A nanobody against a circadian clock protein

The target, a circadian clock protein or one domain of it: MTAAAMEQDGYNLRLYVAGQTPKSVAALANLKKLCETHLPGRYTIEVIDLMKDPALAQRDQIVAIPTLIRQLPEPLKRIIGDLSNAEKVLVGLDIAPS

The starting nanobody (VHH): QVQLVESGGGLVQVGGSLRLSCVVSGSTLENSIMGWYRQAPGKRREMVADILTERITLYAGSVKGRFTISRDNAKKTSYLQMNNVKPEDTGVYYCRLESSSSYWGQGTQVTVSS

Here is the predicted structure of the unmutated complex.
């Protein structure tokens, strides 16, 4: 590991939701399944409920819910929707299929 | 500081039942994913069950129909009810809280004997 390396040893993911709507619940369930299949031991999911902290929508530029953001590894990636198509999500997050 | 403490592990006979508990301190459970994971000797830690809300649960295929995850947000506790246990269920069981970070307990041993 060198000072010039920007390598990440895991995926830091945020899922923005607005309460417990069916779409938001489906997105969370789909994301968790995908991470356990393709990123076992290499991920953390933070759930941000914009009903409880609406200011975060503006801060993080969230224009639709649910929205998934991969914060690490860089660069930042965004996917909107219920994450039901695992292949599309893997491509959108730049994760090699297993 | 966030701390997770598992309890309820031990020796159980094949076909028997065991209930694991995980008490969380230093955080609320609201809007957090609670989970149970296990690790058998020489194997990777694997997800057993996750509870996203009271009503939304996910299970590994190998435990579906036999294990039930639940949570009590007021007591900051997650439970794993293990029924009809099999030798393959033997391992160290870890509680996980996912919020702004991922937090793990120290683990509790479950051993299924014939």
């Amino acid at each position: 590991m060198t000072a010039a390396a920007m390598e990440q040893d895991g995926y830091n993911l945020r899922l923005y939701v607005a309460g417990q709507t069916p779409k938001s619940v489906a997105a969370l369930a789909n994301l968790k399944k995908l991470c356990e299949t393709h990123l076992p031991g290499r991920y953390t999911i933070e759930v941000i409920d914009l009903m409880k902290d609406p200011a975060l929508a503006q801060r993080d530029q969230i224009v639709a819910i649910p929205t998934l953001i991969r914060q690490l590894p860089e660069p930042l990636k965004r996917i909107i929707g219920d994450l039901s198509n695992a292949e599309k999500v893997l491509v959108g997050l730049d994760i090699a299929p297993s | 500081q966030v701390q997770l403490v598992e309890s309820g592990g031990g020796l159980v006979q094949v076909g028997g039942s065991l209930r694991l508990s995980c008490v969380v301190s230093g955080s609320t459970l609201e809007n957090s994913i609670m989970g149970w994971y296990r690790q058998a000797p020489g194997k990777r830690r694997e997800m057993v069950a996750d509870i996203l809300t009271e009503r939304i649960t996910l299970y590994a295929g190998s435990v579906k129909g036999r294990f039930t995850i639940s949570r009590d947000n007021a007591k900051k506790t997650s439970y794993l009810q293990m029924n009809n246990v099999k030798p393959e269920d033997t391992g160290v069981y870890y509680c996980r809280l996912e919020s702004s970070s991922s937090y793990w307990g120290q683990g509790t041993q479950v051993t299924v004997s014939s």

Residues are numbered sequentially along each chain, without an antibody numbering scheme. All structures and binding outcomes here were predicted computationally, not measured.

The starting design sat across a helix and a neighbouring strand of the target. Its Leu52, Ile56 and Leu58 covered the target helix from Val25 to Lys32, while Asp50 and Glu98 formed salt bridges with that lysine. Nanobody Ile33, Arg96 and Glu98 met the strand between Tyr43 and Val47, and framework Tyr37 and Met47 reached target Glu36.

Mutant 1. I33V shortened a CDR1 residue that packed against target Ile45 and Val47. The mutant was predicted to bind worse than the starting design and had no reliable pose. One methyl group fewer may have left this hydrophobic patch underfilled.

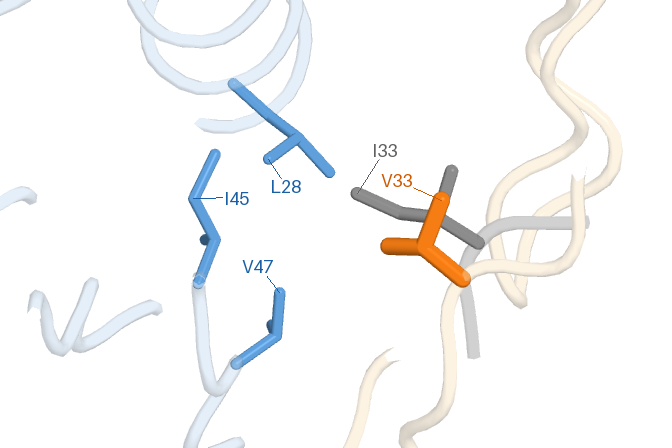
I33V near target Leu28, Ile45 and Val47, with the old side chain gray, the new one orange and target residues blue. In every panel, a dashed line is a polar contact in that particular model; some don't hold up in repeat predictions, and the text doesn't count them.

Mutant 2. S100P replaced a CDR3 serine that only grazed target Glu46. Predicted affinity was lower, and no convincing complex emerged. Proline restricts the backbone, which might have distorted the loop.

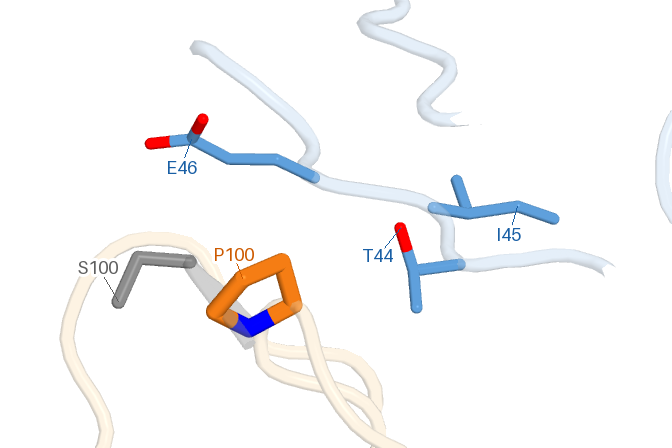
S100P beside target Thr44, Ile45 and Glu46.

Mutant 3. S100F put an aromatic ring at the same site by target Glu46. This too was predicted to bind worse, with an uncertain placement. The serine's faint contact offered little explanation.

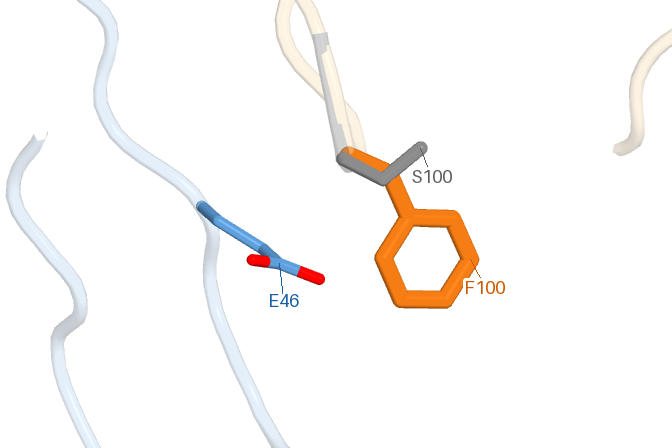
S100F near target Glu46, overlaid on the earlier pose.

Mutant 4. E30R and N31R in CDR1 came with S101L in CDR3. Glu30 had no stable partner, Asn31 brushed target Val47, and Ser101 brushed target Thr44. Predicted affinity rose, and this became the running best. Both arginines formed salt bridges with target Asp53, Arg31 also paired with Glu46, and Leu101 lay against Glu7. Nanobody Glu98 gained packing on Thr44 and Ile45, while Arg96 lost its packing on Tyr43. Positive charge plausibly suited the acidic patch, but no single mutation could be credited.

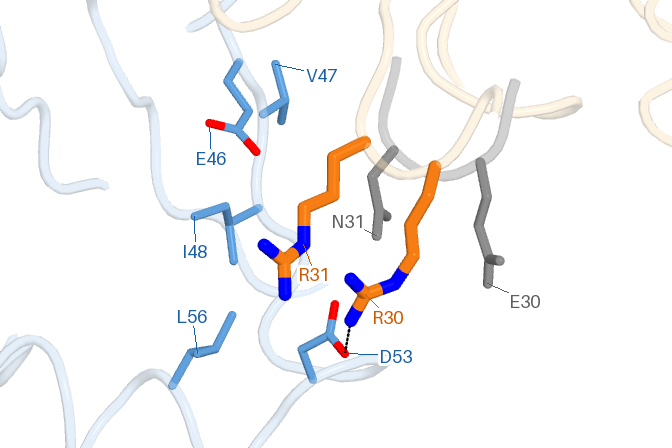
N31R and E30R near target Glu46, Val47 and Asp53, with the old binder overlaid on the new pose.

Mutant 5. E98F replaced the CDR3 glutamate that paired with target Lys32, packed on Thr44 and Ile45, and hydrogen-bonded to the Ile45 backbone. Binding was predicted to be far worse, without a dependable pose. A phenyl ring can supply neither polar interaction, which probably mattered.

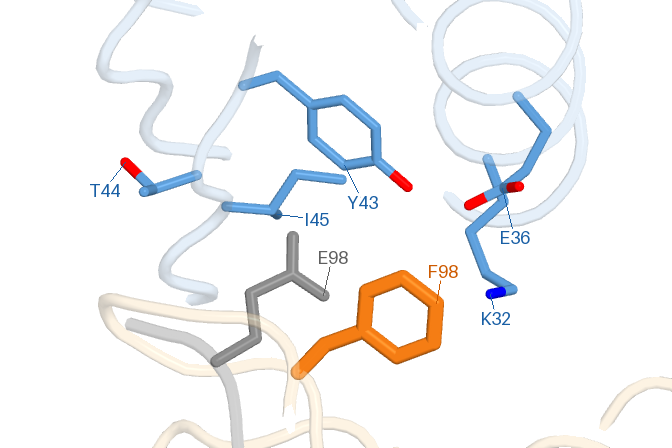
E98F among target Lys32, Tyr43, Thr44 and Ile45.

Mutant 6. I56G removed a CDR2 side chain that by then rested on target Gln20. The mutant was predicted to bind better and became the running best. The Gly56 backbone hydrogen-bonded to Gln20, which also gained contacts from nanobody Leu52 and Thr53. Ile33 reached target Leu28, although Tyr37 lost its bond to Glu36. Shedding bulk may have let the loop settle closer.

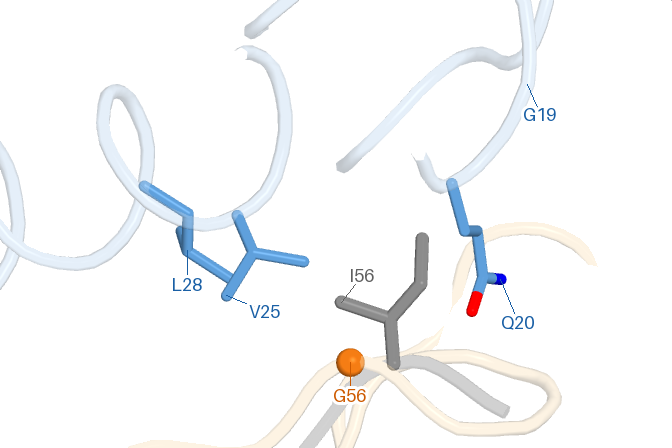
I56G near target Gly19, Gln20, Val25 and Leu28.

Mutant 7. R55G changed the adjacent residue, whose backbone hydrogen-bonded to target Gln20. Predicted affinity was higher, so the mutation was carried forward. Gly55 hardly met Gln20, and nanobody Thr53 lost its bond to it. The contacts did not explain the gain, though glycine may have eased the turn.

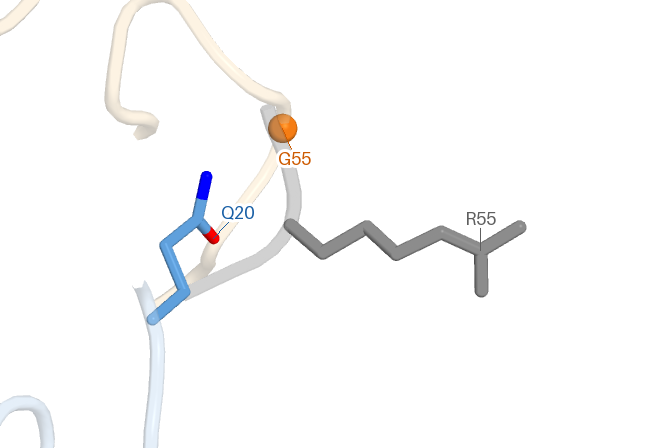
R55G beside target Gln20.

Mutant 8. S99Y, S100Y and L101R enlarged three consecutive CDR3 residues. The Ser99 backbone had bonded to target Thr44, Ser100 had skimmed Asn12, Thr44 and Glu46, and Leu101 had skimmed Met6, Gln8 and Thr44. Predicted affinity fell far below the running best, and the pose was unresolved. Their combined bulk may have crowded the target strand.

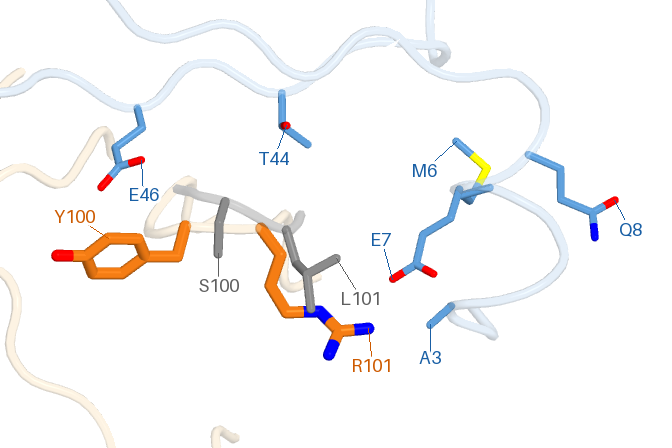
L101R and S100Y near target Met6, Glu7, Gln8, Thr44 and Glu46.

Mutant 9. E54D, L58F and S100F were combined. Glu54 had contacted target Gln20 and Lys52, Leu58 had packed on Leu28, Ala29 and Lys32, and Ser100 had lain lightly against the strands. The mutant was predicted to bind far worse and found no credible placement. S100F had already been unfavorable alone, so the other two could not be judged.

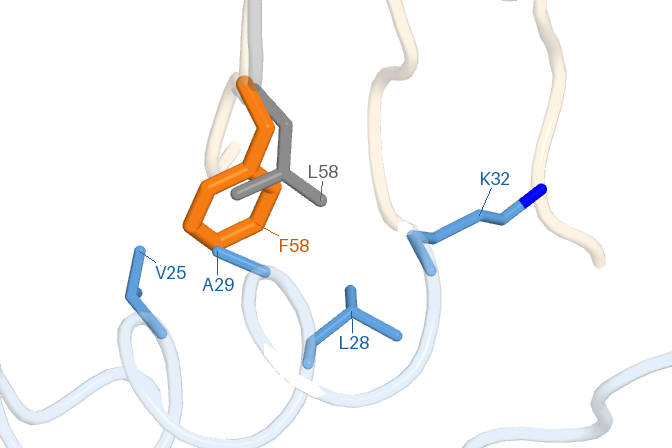
L58F near target Leu28, Ala29 and Lys32, overlaid on the earlier pose.

Mutant 10. L58I, S99W and Y103M altered residues touching the target's helix, Thr44 and Met6, respectively. Predicted affinity was much lower. The nanobody adopted a different pose, with Ile58 on target Ala29 and Lys33, Trp99 spread over a patch including Val25, Leu28 and Val47, and Met103 without a steady partner. The tryptophan's broad contact apparently did not make up for the original arrangement.

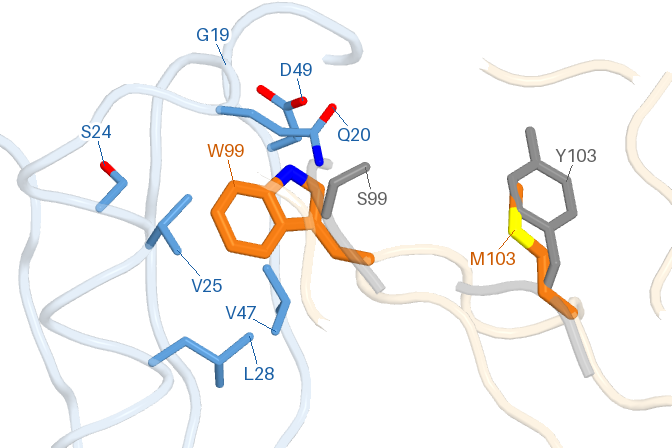
S99W and Y103M with target Gln20, Val25, Leu28 and Val47, the old binder overlaid on the new pose.

Mutant 11. S100F was tried alone on the running best, where the serine grazed target Asn12, Thr44 and Glu46. It was predicted to bind far worse. Phe100 packed on Asn12 and made backbone hydrogen bonds to Asn12 and Thr44. However, nanobody Arg30 lost its salt bridge to Asp53, Glu54 its bond to Gln20, and Ser102 its backbone pairing with Edge residue Glu7. Accommodating the ring seemed to cost contacts across the interface.

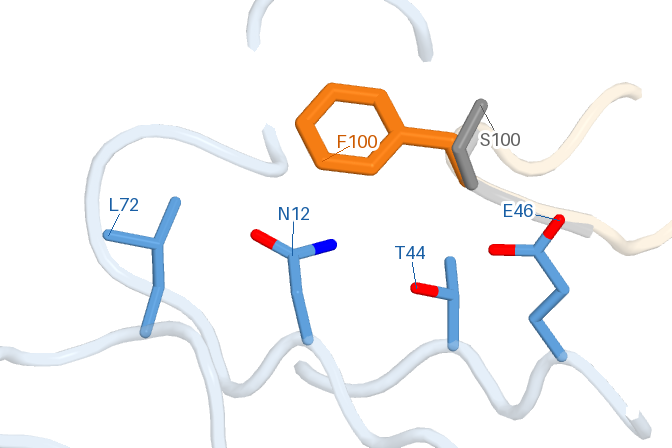
S100F among target Asn12, Thr44, Glu46 and Leu72.

Mutant 12. R96L replaced a CDR3 arginine that paired with target Asp9, packed on Tyr43 and hydrogen-bonded to its side chain and backbone, while lying near the like-charged Lys32. Predicted affinity dropped sharply, leaving no trustworthy pose. The lost polar network probably outweighed any relief of repulsion.

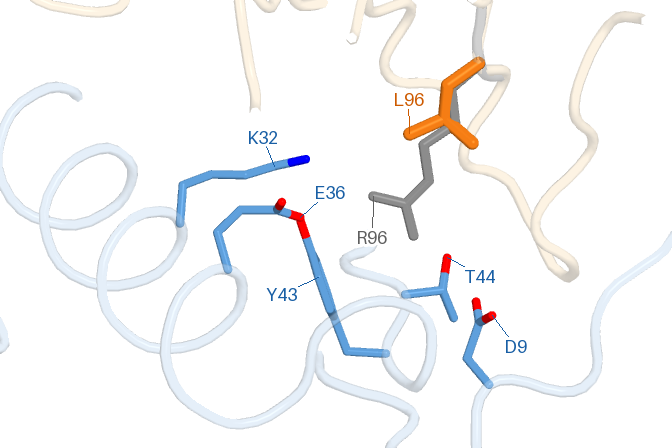
R96L near target Asp9, Lys32 and Tyr43, overlaid on the earlier pose.

Mutant 13. R31N, E54D and E98Q were made together. Arg31 had paired with target Glu46 and Asp53, Glu54 had touched Gln20 and Lys52, and Glu98 had linked Lys32 to the strand. Predicted affinity was about unchanged, and the running best stayed. The pose differed: Asn31 bonded to the target backbone at Gln20 and Thr21, Asp54 paired with Lys33, and Gln98 touched Leu28 and bonded to Lys32. These new contacts may have offset the losses, so the result said little about the original pose.

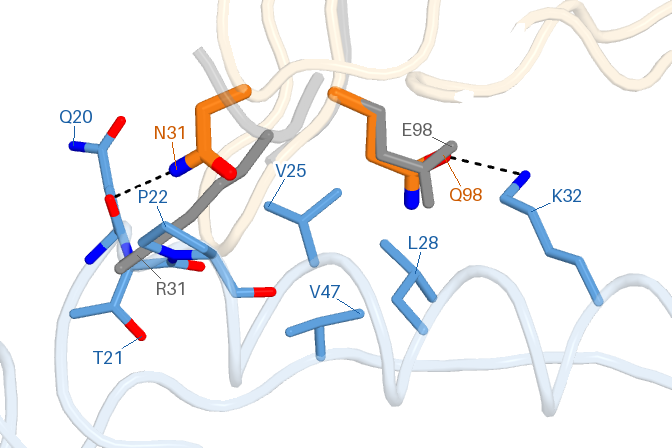
R31N and E98Q near target Gln20, Thr21, Leu28 and Lys32, with the old binder overlaid on the new pose.

Mutant 14. L52F, R96G and S99Y changed the leucine on target Gln20 and Leu28, the arginine on Asp9 and Tyr43, and the serine on Thr44. The mutant was predicted to bind much worse and could not be placed reliably. Losing Arg96 might have sufficed, as in mutant 12, but the effects were not separable.

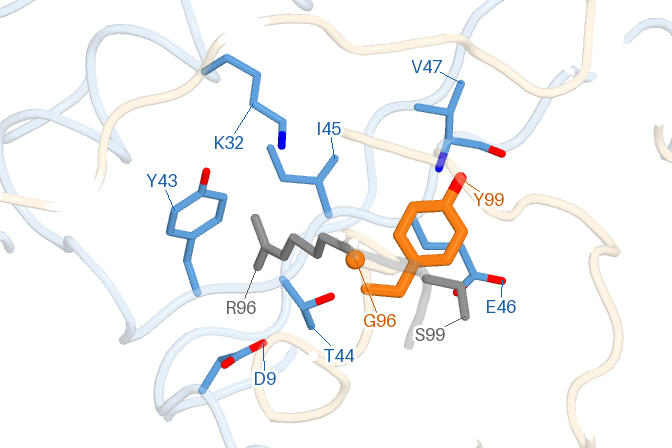
S99Y and R96G near target Asp9, Tyr43 and Thr44, overlaid on the earlier pose.

Mutant 15. S102I replaced a CDR3 serine that paired backbone to backbone with target Glu7 and hydrogen-bonded to Thr44. Predicted affinity was far lower, with no settled pose. Isoleucine lacks the hydroxyl, and its bulk may also have disturbed the backbone pairing.

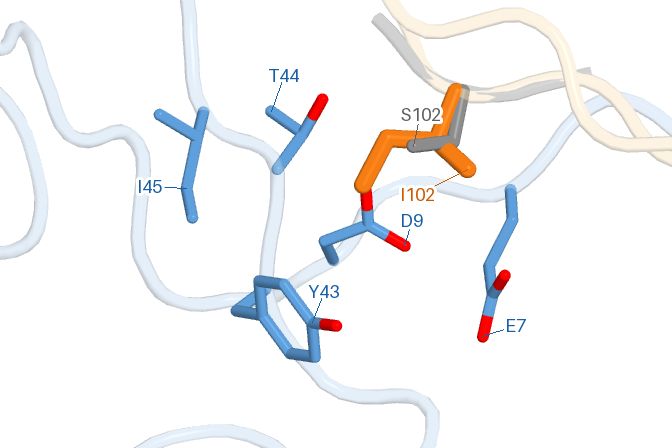
S102I near target Glu7, Asp9 and Thr44, overlaid on the earlier pose.

Mutant 16. S100D introduced a negative charge where the serine skimmed target Asn12, Thr44 and Glu46. Binding was predicted to be far worse, and the placement was uncertain. Glu46 might have repelled the aspartate, but uncharged replacements also fared poorly, suggesting a broader need for serine's size or conformation.

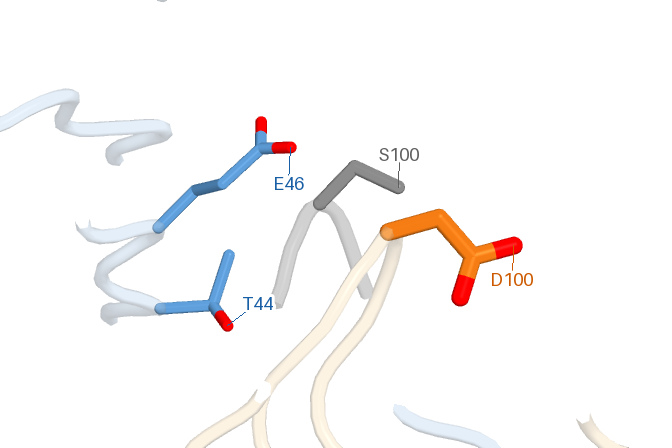
S100D beside target Thr44 and Glu46, overlaid on the earlier pose.

Mutant 17. S99V changed the serine whose backbone bonded to target Thr44. The mutant was predicted to bind far worse and gave no reliable complex. Valine could in principle keep that bond, so the contacts left the result unexplained; its branching may have strained the loop.

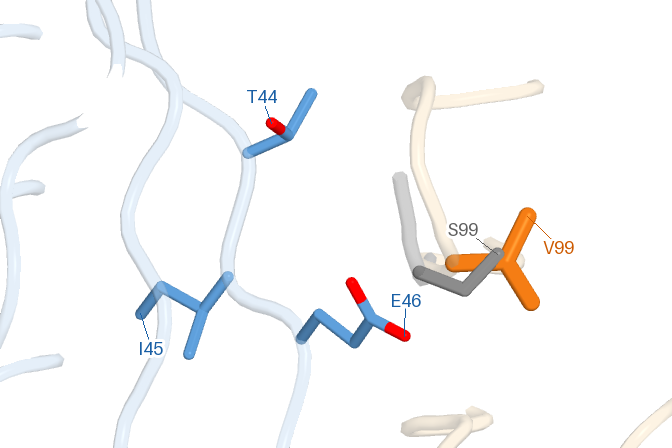
S99V beside target Thr44, Ile45 and Glu46.

The best design overall was mutant 7, carrying E30R, N31R, R55G, I56G and S101L. It was predicted to bind far better than the start, with moderate confidence in the modelled interface.

Its sequence: QVQLVESGGGLVQVGGSLRLSCVVSGSTLRRSIMGWYRQAPGKRREMVADILTEGGTLYAGSVKGRFTISRDNAKKTSYLQMNNVKPEDTGVYYCRLESSLSYWGQGTQVTVSS

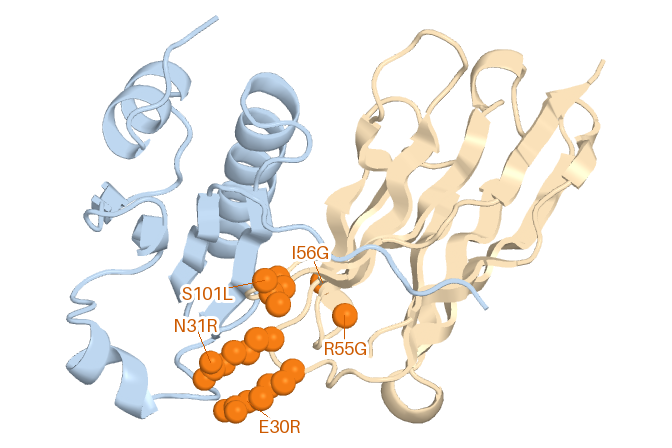
The final complex, with the target pale blue, the nanobody pale orange and side chains that differ from the start as orange spheres.

Against this target, the predictions favor a hydrophobic centre with matched charges around it. Nanobody Ile33, Leu52 and Leu58 cover the patch formed by target Leu28, Ala29, Ile45 and Val47. Acidic Asp50 and Glu98 meet target Lys32, and Arg96 engages Asp9 and Tyr43. Arginines at nanobody positions 30 and 31 suit target Glu46 and Asp53, although they were only introduced alongside S101L. Glycines are favored at 55 and 56, where CDR2 passes target Gln20, and small serines at 99, 100 and 102, near target Thr44.

The predictions argue against shortening Ile33, making positions 96 or 98 hydrophobic, or putting larger residues in place of those CDR3 serines. Even Ser100, which scarcely touched the target, accepted none of the replacements tried.